# Side-chain changes in a minibinder against a response regulatory domain

The starting design was a 93-residue minibinder that rested two helices, the loop between them and its N-terminal tail against the target, a response regulatory domain-containing protein.

Target sequence: MSQNLLFFVDEGGFEDFTPLFIEQGFSVDFEDSQRKANKLAKKNTYQVLVAEFSHNPEFRDRVSNIESLLATLEGSSPQAKIVILYDEMNQPQLDQLKARYRMDATLKFPINKDLLCQFIV

Starting binder sequence: QIRGFRPLHSYPTPEARLENLEEEIAFSAENVAQLIHDFLTDPEPNDEQDTELFIQEVDYESFMFSRGTYAYNRTLNDPNAPLSDEAERAERQ

The two are predicted to dock like this:
Amino acid sequence: MSQNLLFFVDEGGFEDFTPLFIEQGFSVDFEDSQRKANKLAKKNTYQVLVAEFSHNPEFRDRVSNIESLLATLEGSSPQAKIVILYDEMNQPQLDQLKARYRMDATLKFPINKDLLCQFIV
Amino acid sequence: QIRGFRPLHSYPTPEARLENLEEEIAFSAENVAQLIHDFLTDPEPNDEQDTELFIQEVDYESFMFSRGTYAYNRTLNDPNAPLSDEAERAERQ
């Protein structure tokens, strides 16, 4: 079985989970650009999104790093499981985005790999 | 390529802080160049939304460059100035 997973990493600084996703049977598309990730989301159907939510307090008023991607997936992959990785310090900003976009799981850093696997399978 | 590969360290001396900040500033500059190259050479056309996302990505890196430059100059002028936000980002790994 080949299921498509889009893995978006913005800031990074954590383990590359791509091998974990491949082990679970996914075909993984990895992107670190919002523009490129959005293009993939427009032209492909994904069963899972794993995306890093990031926020910089001094830049916070300008852009959510994943809002465009989430909006695109609502149209192109409406059944995709949405799994968001985030830092607890950004919880208030994530909560604001959760009020407008579906997220099936939100996982705080440091990521428990067993828990991550439970939400993508 | 990936901003998150730059670990934040405890920087016990102003000299170590300045070296780290110089690397962060250089990374932001390199990333802008890569963003521009990727946008201009993308074989798939960029529509209005793609262009807006590109501008946002460049704006973020320009902000990071400016923040790094400000922190660098502040460290030169006041070696006891705190850099706590960047140290906290490194602890995620």

All structures and binding changes described here were predicted by computation, and none was observed experimentally.

The binder's connecting loop presented D42, E44 and D47 to a basic target helix carrying R35, K39, K42 and K43. The binder's second helix ran from there, where D50 and L53 made contact, to a target loop around F59, which met binder D59, Y60 and F63. The tail lay near target E11 and F30.

## Trial 1: N31K

Binder N31, in the first helix, had no consistent partner on the target. Changing it to lysine was predicted to stabilize the complex, and N31K became the running best. The lysine formed a salt bridge with target D32, and binder I2 picked up a contact with target G12. The likely explanation was that lysine supplied both the reach and the positive charge that asparagine lacked.

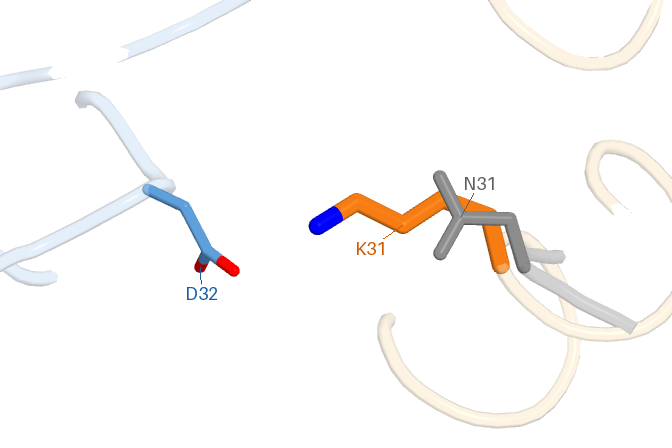
N31K beside target D32, with the old side chain in gray, the new one in orange and the target in blue. Only one of the repeated predictions is pictured each time, with dashes for its possible hydrogen bonds; the description keeps to bonds found in a majority of the models.

## Trial 2: D42F/Q93E

Binder D42 made salt bridges from the connecting loop to target R35 and K39, whereas the C-terminal Q93 had no regular contact. With D42F/Q93E, predicted affinity fell, and the pair was dropped. The phenylalanine still lay against K39 but could form neither bridge, and the glutamate only grazed target R60. Losing the loop's carboxylate was the more plausible cause, although neither mutation was tested alone.

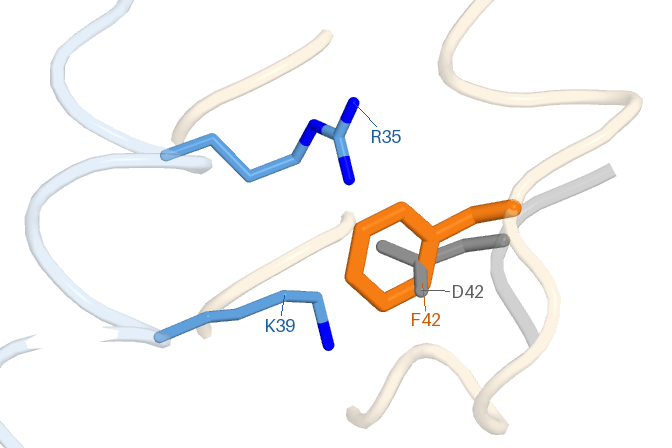
D42F shown with target R35 and K39.

## Trial 3: D50L

In the binder's second helix, D50 sat against target R35 and K39. Leucine here was predicted to destabilize the complex severely and was not kept. The variant could not be placed reliably on the target, so its contacts were unknown. An acid between two basic side chains probably offered an electrostatic attraction that a hydrocarbon could not replace.

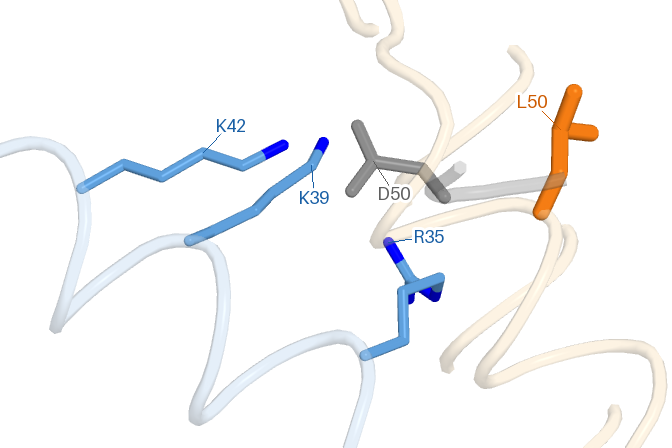
D50L with target R35, K39 and K42, the variant superposed on the earlier design's pose.

## Trial 4: Q1S

The binder's first residue, Q1, hydrogen-bonded through its backbone to target D32. Shortening it to serine left predicted affinity essentially unchanged, and the running best kept its glutamine. Serine found no lasting partner and the tail lost its backbone bonds to target E11, while contacts appeared with target Q34, K36 and V63. These gains and losses may have cancelled.

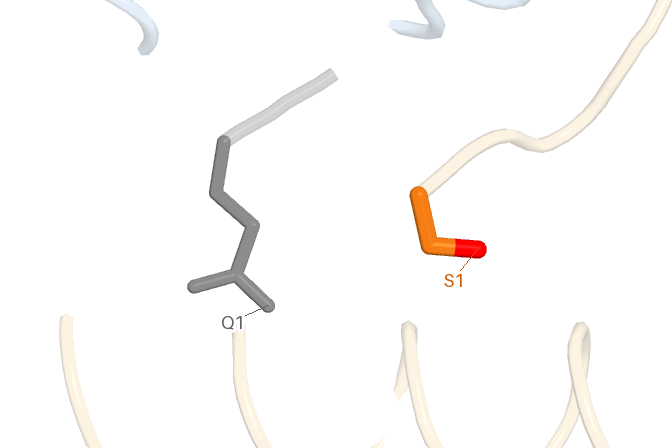
Q1S, with the old binder superposed on the new pose and no target residue near enough to draw.

## Trial 5: D47E

D47E added one methylene to a binder loop residue that formed a salt bridge with target K42. Predicted affinity fell, so the aspartate stayed. Despite having the same charge, glutamate held no steady contact. The binder also shifted, and its I2 came away from target V9 and G12. The bridge seemed to depend on where the carboxylate was placed, which the extra length would have altered.

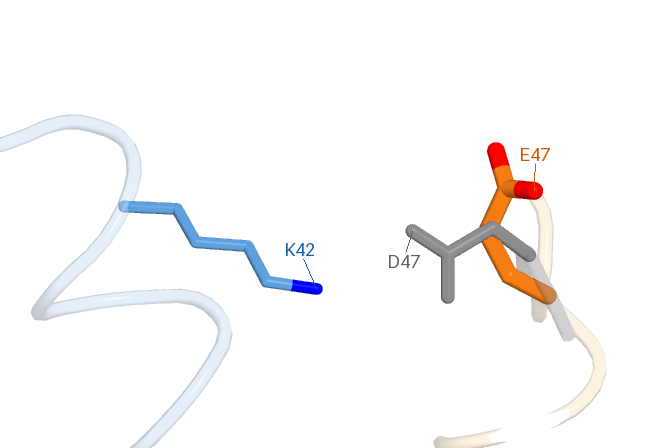
D47E next to target K42.

## Trial 6: D59R

Binder D59, in the second helix, leaned on the ring of target F59. Reversing its charge with D59R made no appreciable difference to the predicted stability of the complex, and the running best stood. Arginine leaned on the same ring, while binder R89 lost touch with target P57. The ring contact appeared to care little about charge.

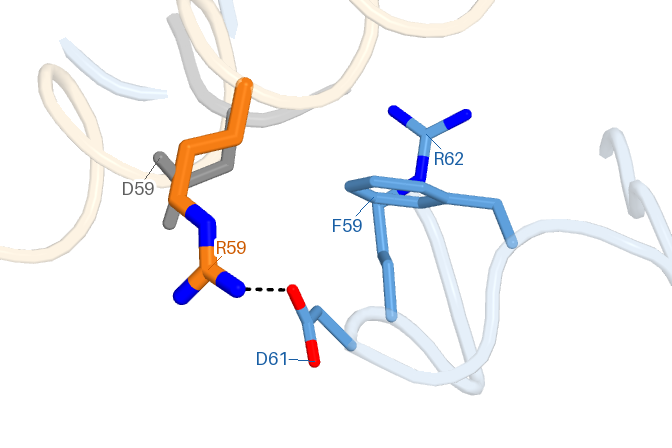
D59R with target F59, D61 and R62.

## Trial 7: L53Q

Binder L53 nestled among target Q34, R35, N38 and S68. Its replacement by glutamine was predicted to destabilize the complex and was set aside. Glutamine stayed against Q34 and R35 and hydrogen-bonded to N38, but no longer touched S68, and the bridge from binder D47 to target K42 disappeared. A polar group must shed water to enter an interface, and the new bond may not have repaid that cost and the loss of leucine's fit.

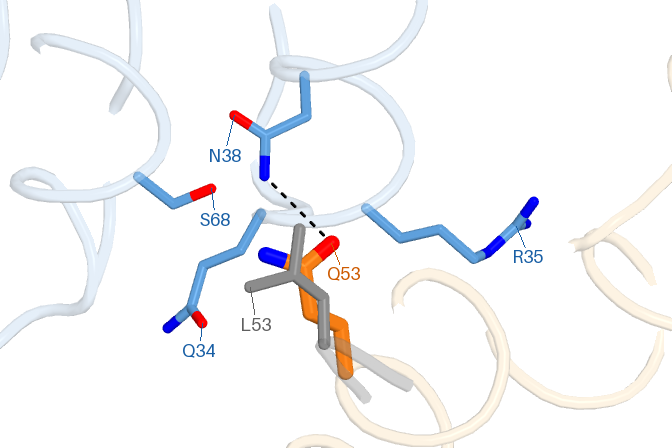
L53Q among target Q34, R35, N38 and S68.

## Trial 8: F63N

Farther along the second helix, binder F63 lay against target E58 and F59. When it became asparagine, predicted affinity fell, and the running best was unchanged. The smaller residue reached only F59, and the binder moved, losing tail contacts with target V9, E11 and G12. The broad aromatic face had probably helped seat this end of the helix.

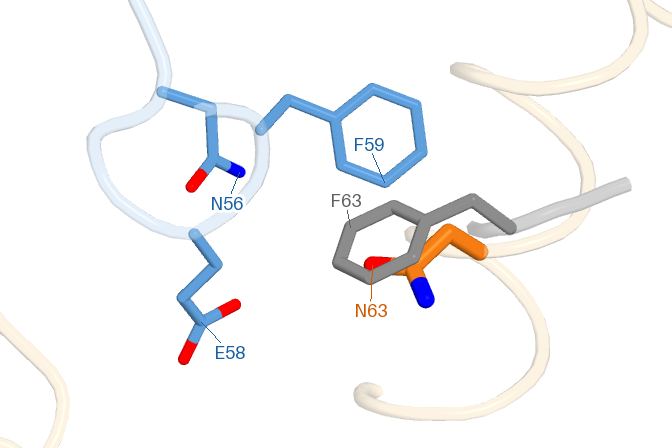
F63N facing target N56, E58 and F59.

## Trial 9: D42V

D42V put a small, branched hydrocarbon in place of the binder aspartate that bridged target R35 and K39. Predicted affinity fell sharply, and the mutation was discarded. Valine scarcely reached R35 and the binder shifted, with its D50 now bridging to K39 and its E61 lying close to the like-charged target D10. The substitute bridge apparently could not make up for an acid that engaged both basic residues.

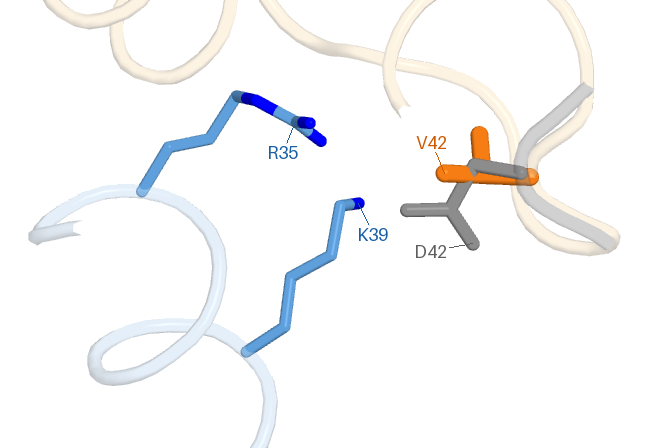
D42V alongside target R35 and K39.

## Trial 10: R3L

In the binder's tail, R3 lay against target E11, making a salt bridge and a backbone hydrogen bond. With leucine in its place, predicted affinity rose, and R3L joined N31K in the running best. The tail rearranged so that the leucine settled against target F7, V9, D16 and F30, while its backbone paired with target G13 and F14. Binder Q1 also gained a backbone bond to D16. Covering this largely hydrophobic patch, together with the new backbone pairing, likely outweighed the lost salt bridge.

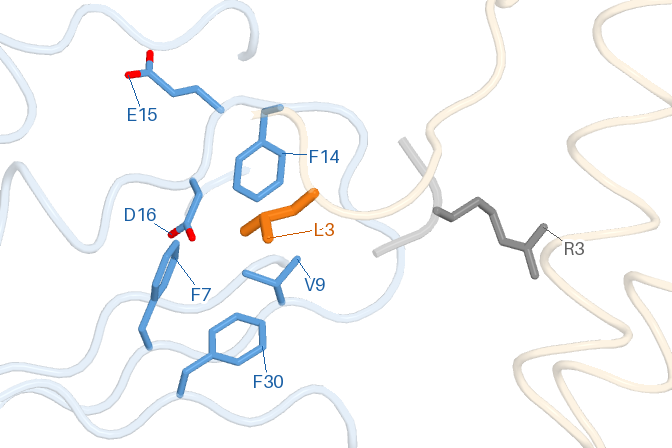
R3L with target F7, V9, F14, E15, D16 and F30, the old binder superposed on the new pose.

## Trial 11: D42T

Binder D42, still paired with target R35 and K39, was next changed to threonine. This was predicted to destabilize the complex greatly and was not carried forward. Threonine made only glancing contact with the two residues, and neighboring binder D38 and E44 lost their backbone bonds to them. Taken with the valine result, this suggested that the site needed a negative charge, although branching close to the backbone may also have strained the loop.

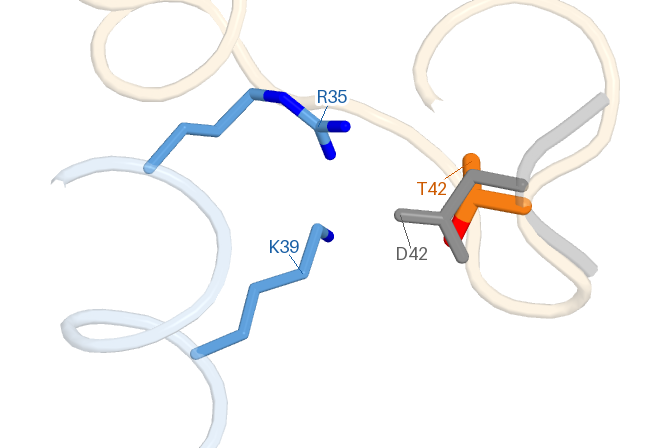
D42T near target R35 and K39.

## Trial 12: L3K/E44D

Binder L3 occupied the patch around target F7, V9 and F30, while binder E44 bridged to target K43 and bonded through its backbone to target K39. Predicted affinity fell for L3K/E44D, and neither mutation was retained. The new lysine touched only F30, the aspartate bridged to K39 instead of K43, and the binder shifted. A charge would be expected to suit the hydrophobic patch poorly, but the shorter loop acid may have contributed too.

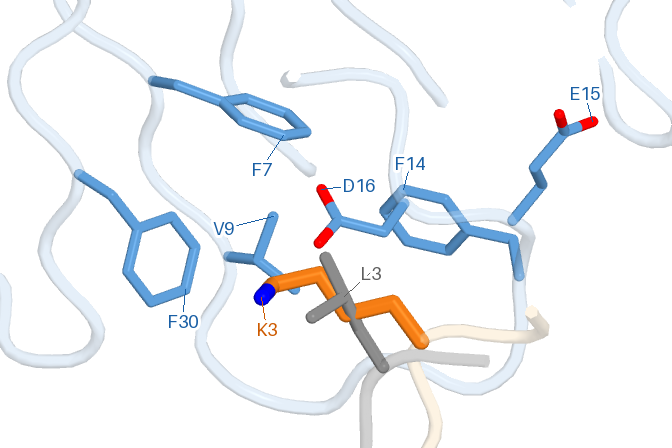
L3K with target F7, V9, F14, E15, D16 and F30.

## Trial 13: F5Y/Q49E

Binder F5 shared a backbone hydrogen bond with target E11, and binder Q49 hydrogen-bonded to target N38 and K42. Together, F5Y/Q49E were predicted to destabilize the complex, leaving the running best as it was. Tyrosine had no persistent contact, and glutamate formed a salt bridge with K42 but gave up N38. Binder R6 and H9 also let go of target D87. Either the disturbed tail or the lost bond to N38 could have been responsible.

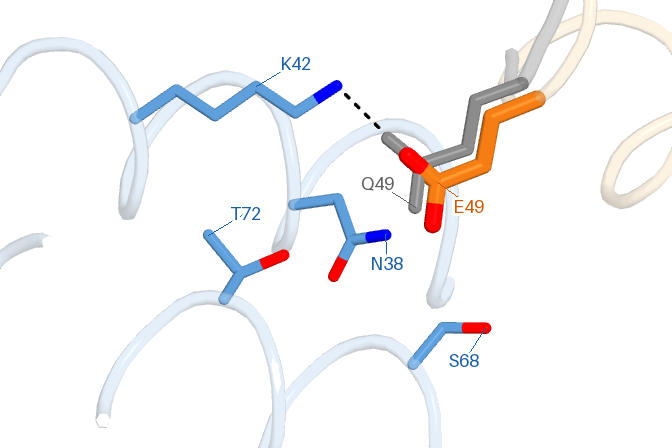
Q49E with target N38, K42, S68 and T72.

## Trial 14: L53K

L53K placed a lysine where the binder's leucine touched target Q34, R35, N38 and S68. The result was a fall in predicted affinity, so leucine remained. Lysine lay along Q34 and R35 and hydrogen-bonded to Q34 and S68, but both it and binder Q49 lost contact with N38. As with glutamine, new hydrogen bonds seemed not to compensate for leucine's fit, and a positive charge near R35 may have added repulsion.

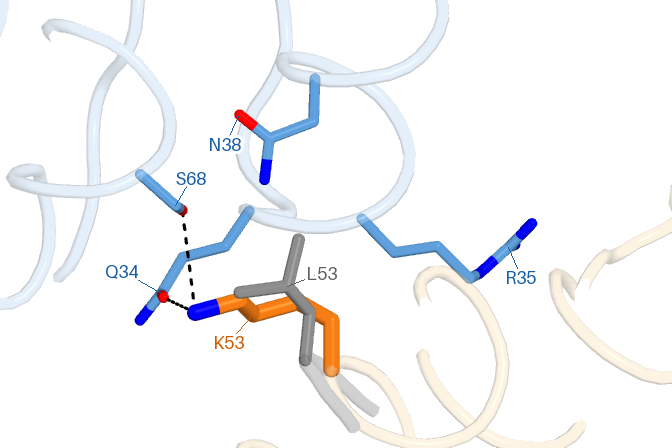
L53K among target Q34, R35, N38 and S68.

## Trial 15: R6V

From the tail, binder R6 reached target D87 in a salt bridge and rested on target F109. Valine at this position was predicted to destabilize the complex and was not adopted. It merely brushed target G13, and binder H9 lost its contacts with target D87 and M89. Arginine's length and charge had probably tethered this stretch of the tail to the target.

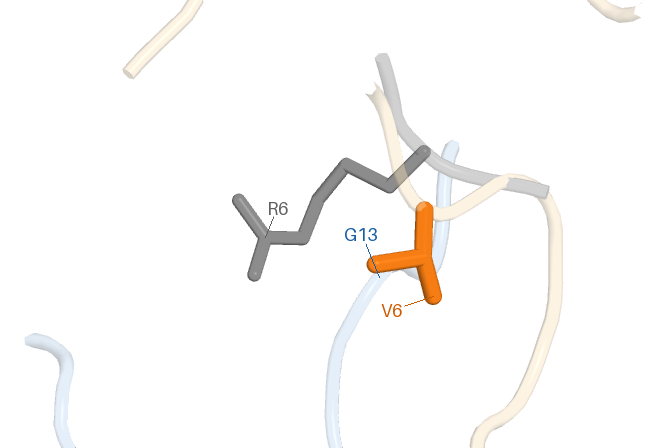
R6V near target G13, with the old binder superposed on the new pose.

## Trial 16: D59L

D59L offered a hydrophobic side chain to target F59, the ring that binder D59 touched. Predicted affinity held about level, and the mutation was not taken up. Leucine made the same ring contact. With acidic, basic and hydrophobic residues faring alike as single changes, this position looked tolerant, perhaps because it remained partly exposed to solvent.

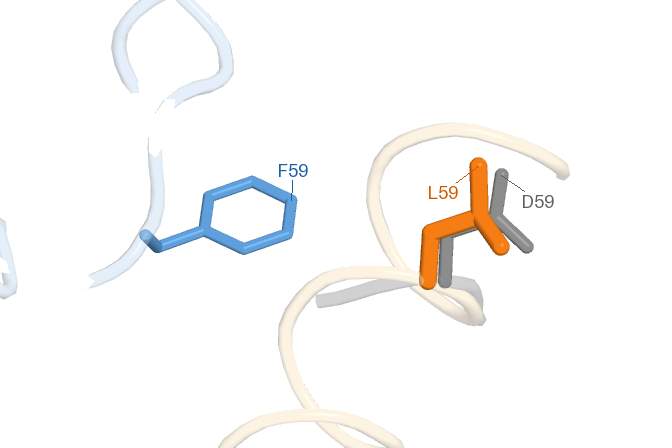
D59L beside target F59.

## Trial 17: L3V/Y60W

Binder L3 covered target F7, V9, D16 and F30, and binder Y60 hydrogen-bonded to target E11 while touching target N56 and F59. L3V/Y60W brought a large fall in predicted affinity and was rejected. Valine preserved the backbone pairing and touched target V9, F14 and D16, but fell short of F7 and F30. Tryptophan kept tyrosine's ring contacts without the bond to E11. Both losses plausibly mattered, and their shares could not be separated.

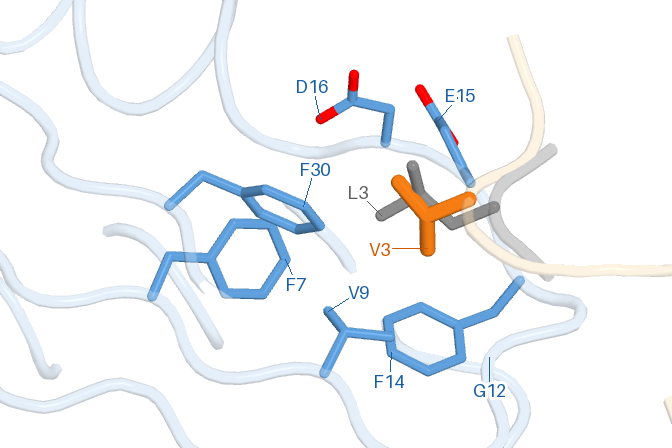
L3V with target F7, V9, G12, F14, E15, D16 and F30.

## Trial 18: D59R/E61Y

Binder D59 rested on target F59, and binder E61 sat close to two other acids, target D10 and E11. D59R/E61Y was predicted to stabilize the complex, and both mutations entered the running best. Tyrosine hydrogen-bonded to the side chain and backbone of D10 and lay against E11. Arginine kept the ring contact and added a salt bridge to target D61.

Because D59R alone had made little difference, replacing repulsion with hydrogen bonds at binder position 61 was the likelier source of the gain. That earlier trial used a different background and lacked the new bridge, however, so arginine may also have helped here.

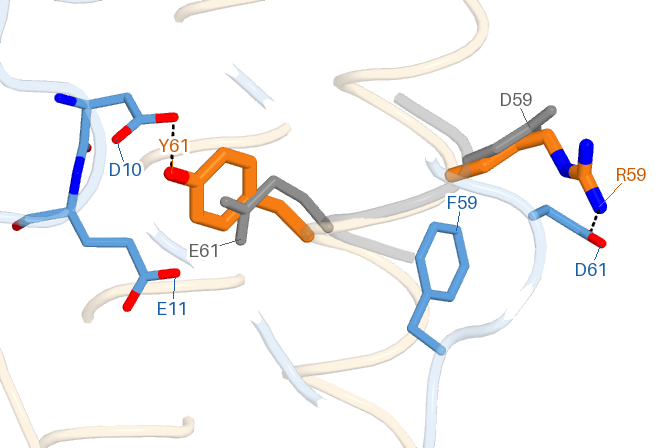
D59R/E61Y with target D10, E11, F59 and D61.

## Trial 19: D38A/L53E

Binder D38 bridged to target K36 and bonded through its backbone to target R35, while lying near the like-charged target D32. Binder L53 still touched target Q34, R35, N38 and S68. D38A/L53E left predicted affinity about where it was and was not carried forward. Alanine kept only the backbone bond, and glutamate lay against R35 and N38, hydrogen-bonding to N38 and S68. An acid may have suited this basic helix better than glutamine or lysine had, or relief of repulsion at position 38 may have masked a cost.

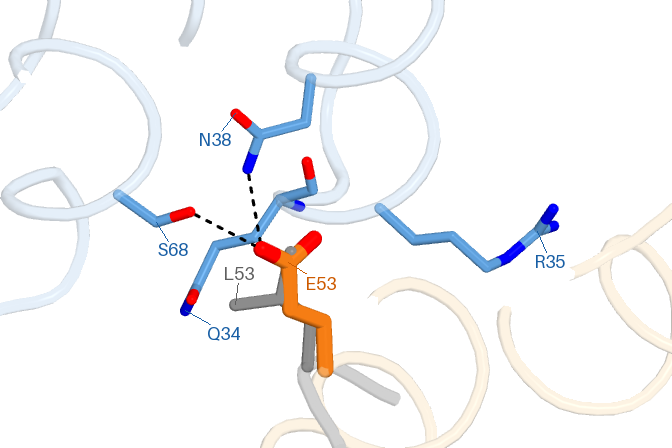
L53E among target Q34, R35, N38 and S68.

## The final design and what the target favors

The best design overall came from trial 18 and carried R3L/N31K/D59R/E61Y. Its predicted affinity was far above that of the start, and its interface was modelled with confidence.

Final binder sequence: QILGFRPLHSYPTPEARLENLEEEIAFSAEKVAQLIHDFLTDPEPNDEQDTELFIQEVRYYSFMFSRGTYAYNRTLNDPNAPLSDEAERAERQ

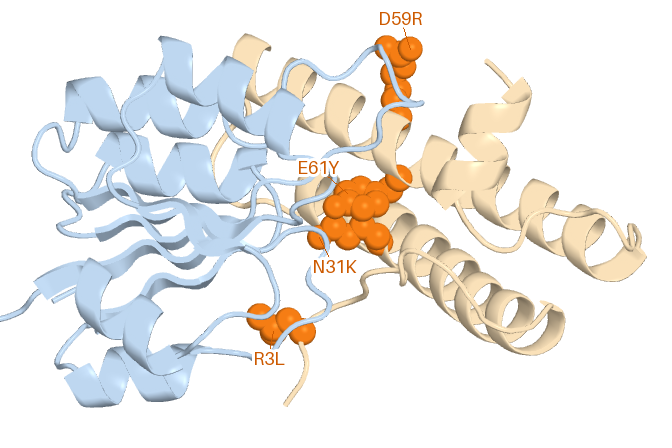
The whole final complex, with the target in pale blue, the binder in pale orange and the side chains that differ from the start as orange spheres.

Against the target's basic helix, the predictions favored precisely placed acids: aspartates at binder positions 42 and 50 facing target R35 and K39, and another at 47 facing target K42. Leucine suited the neighboring position 53, where glutamate was tolerated in the company of D38A.

The target's acidic residues called for complementary partners, with lysine at binder position 31 near target D32, arginine at 6 toward target D87, and probably tyrosines at 60 and 61 beside target D10 and E11. Hydrophobic contact was best supplied by leucine at position 3, on target F7, V9 and F30 with the tail's backbone paired alongside, and by phenylalanine at 63 against target F59. Binder positions 1 and 59 tolerated the changes tried.

The predictions argued most strongly against removing the acid at position 42 or 50. They also disfavored lengthening the acid at 47, putting glutamine or lysine at 53, and shortening the side chains at 6 and 63. On the less direct evidence of paired mutations, a binder should also avoid a charged or shorter residue at 3 and an acid at 61.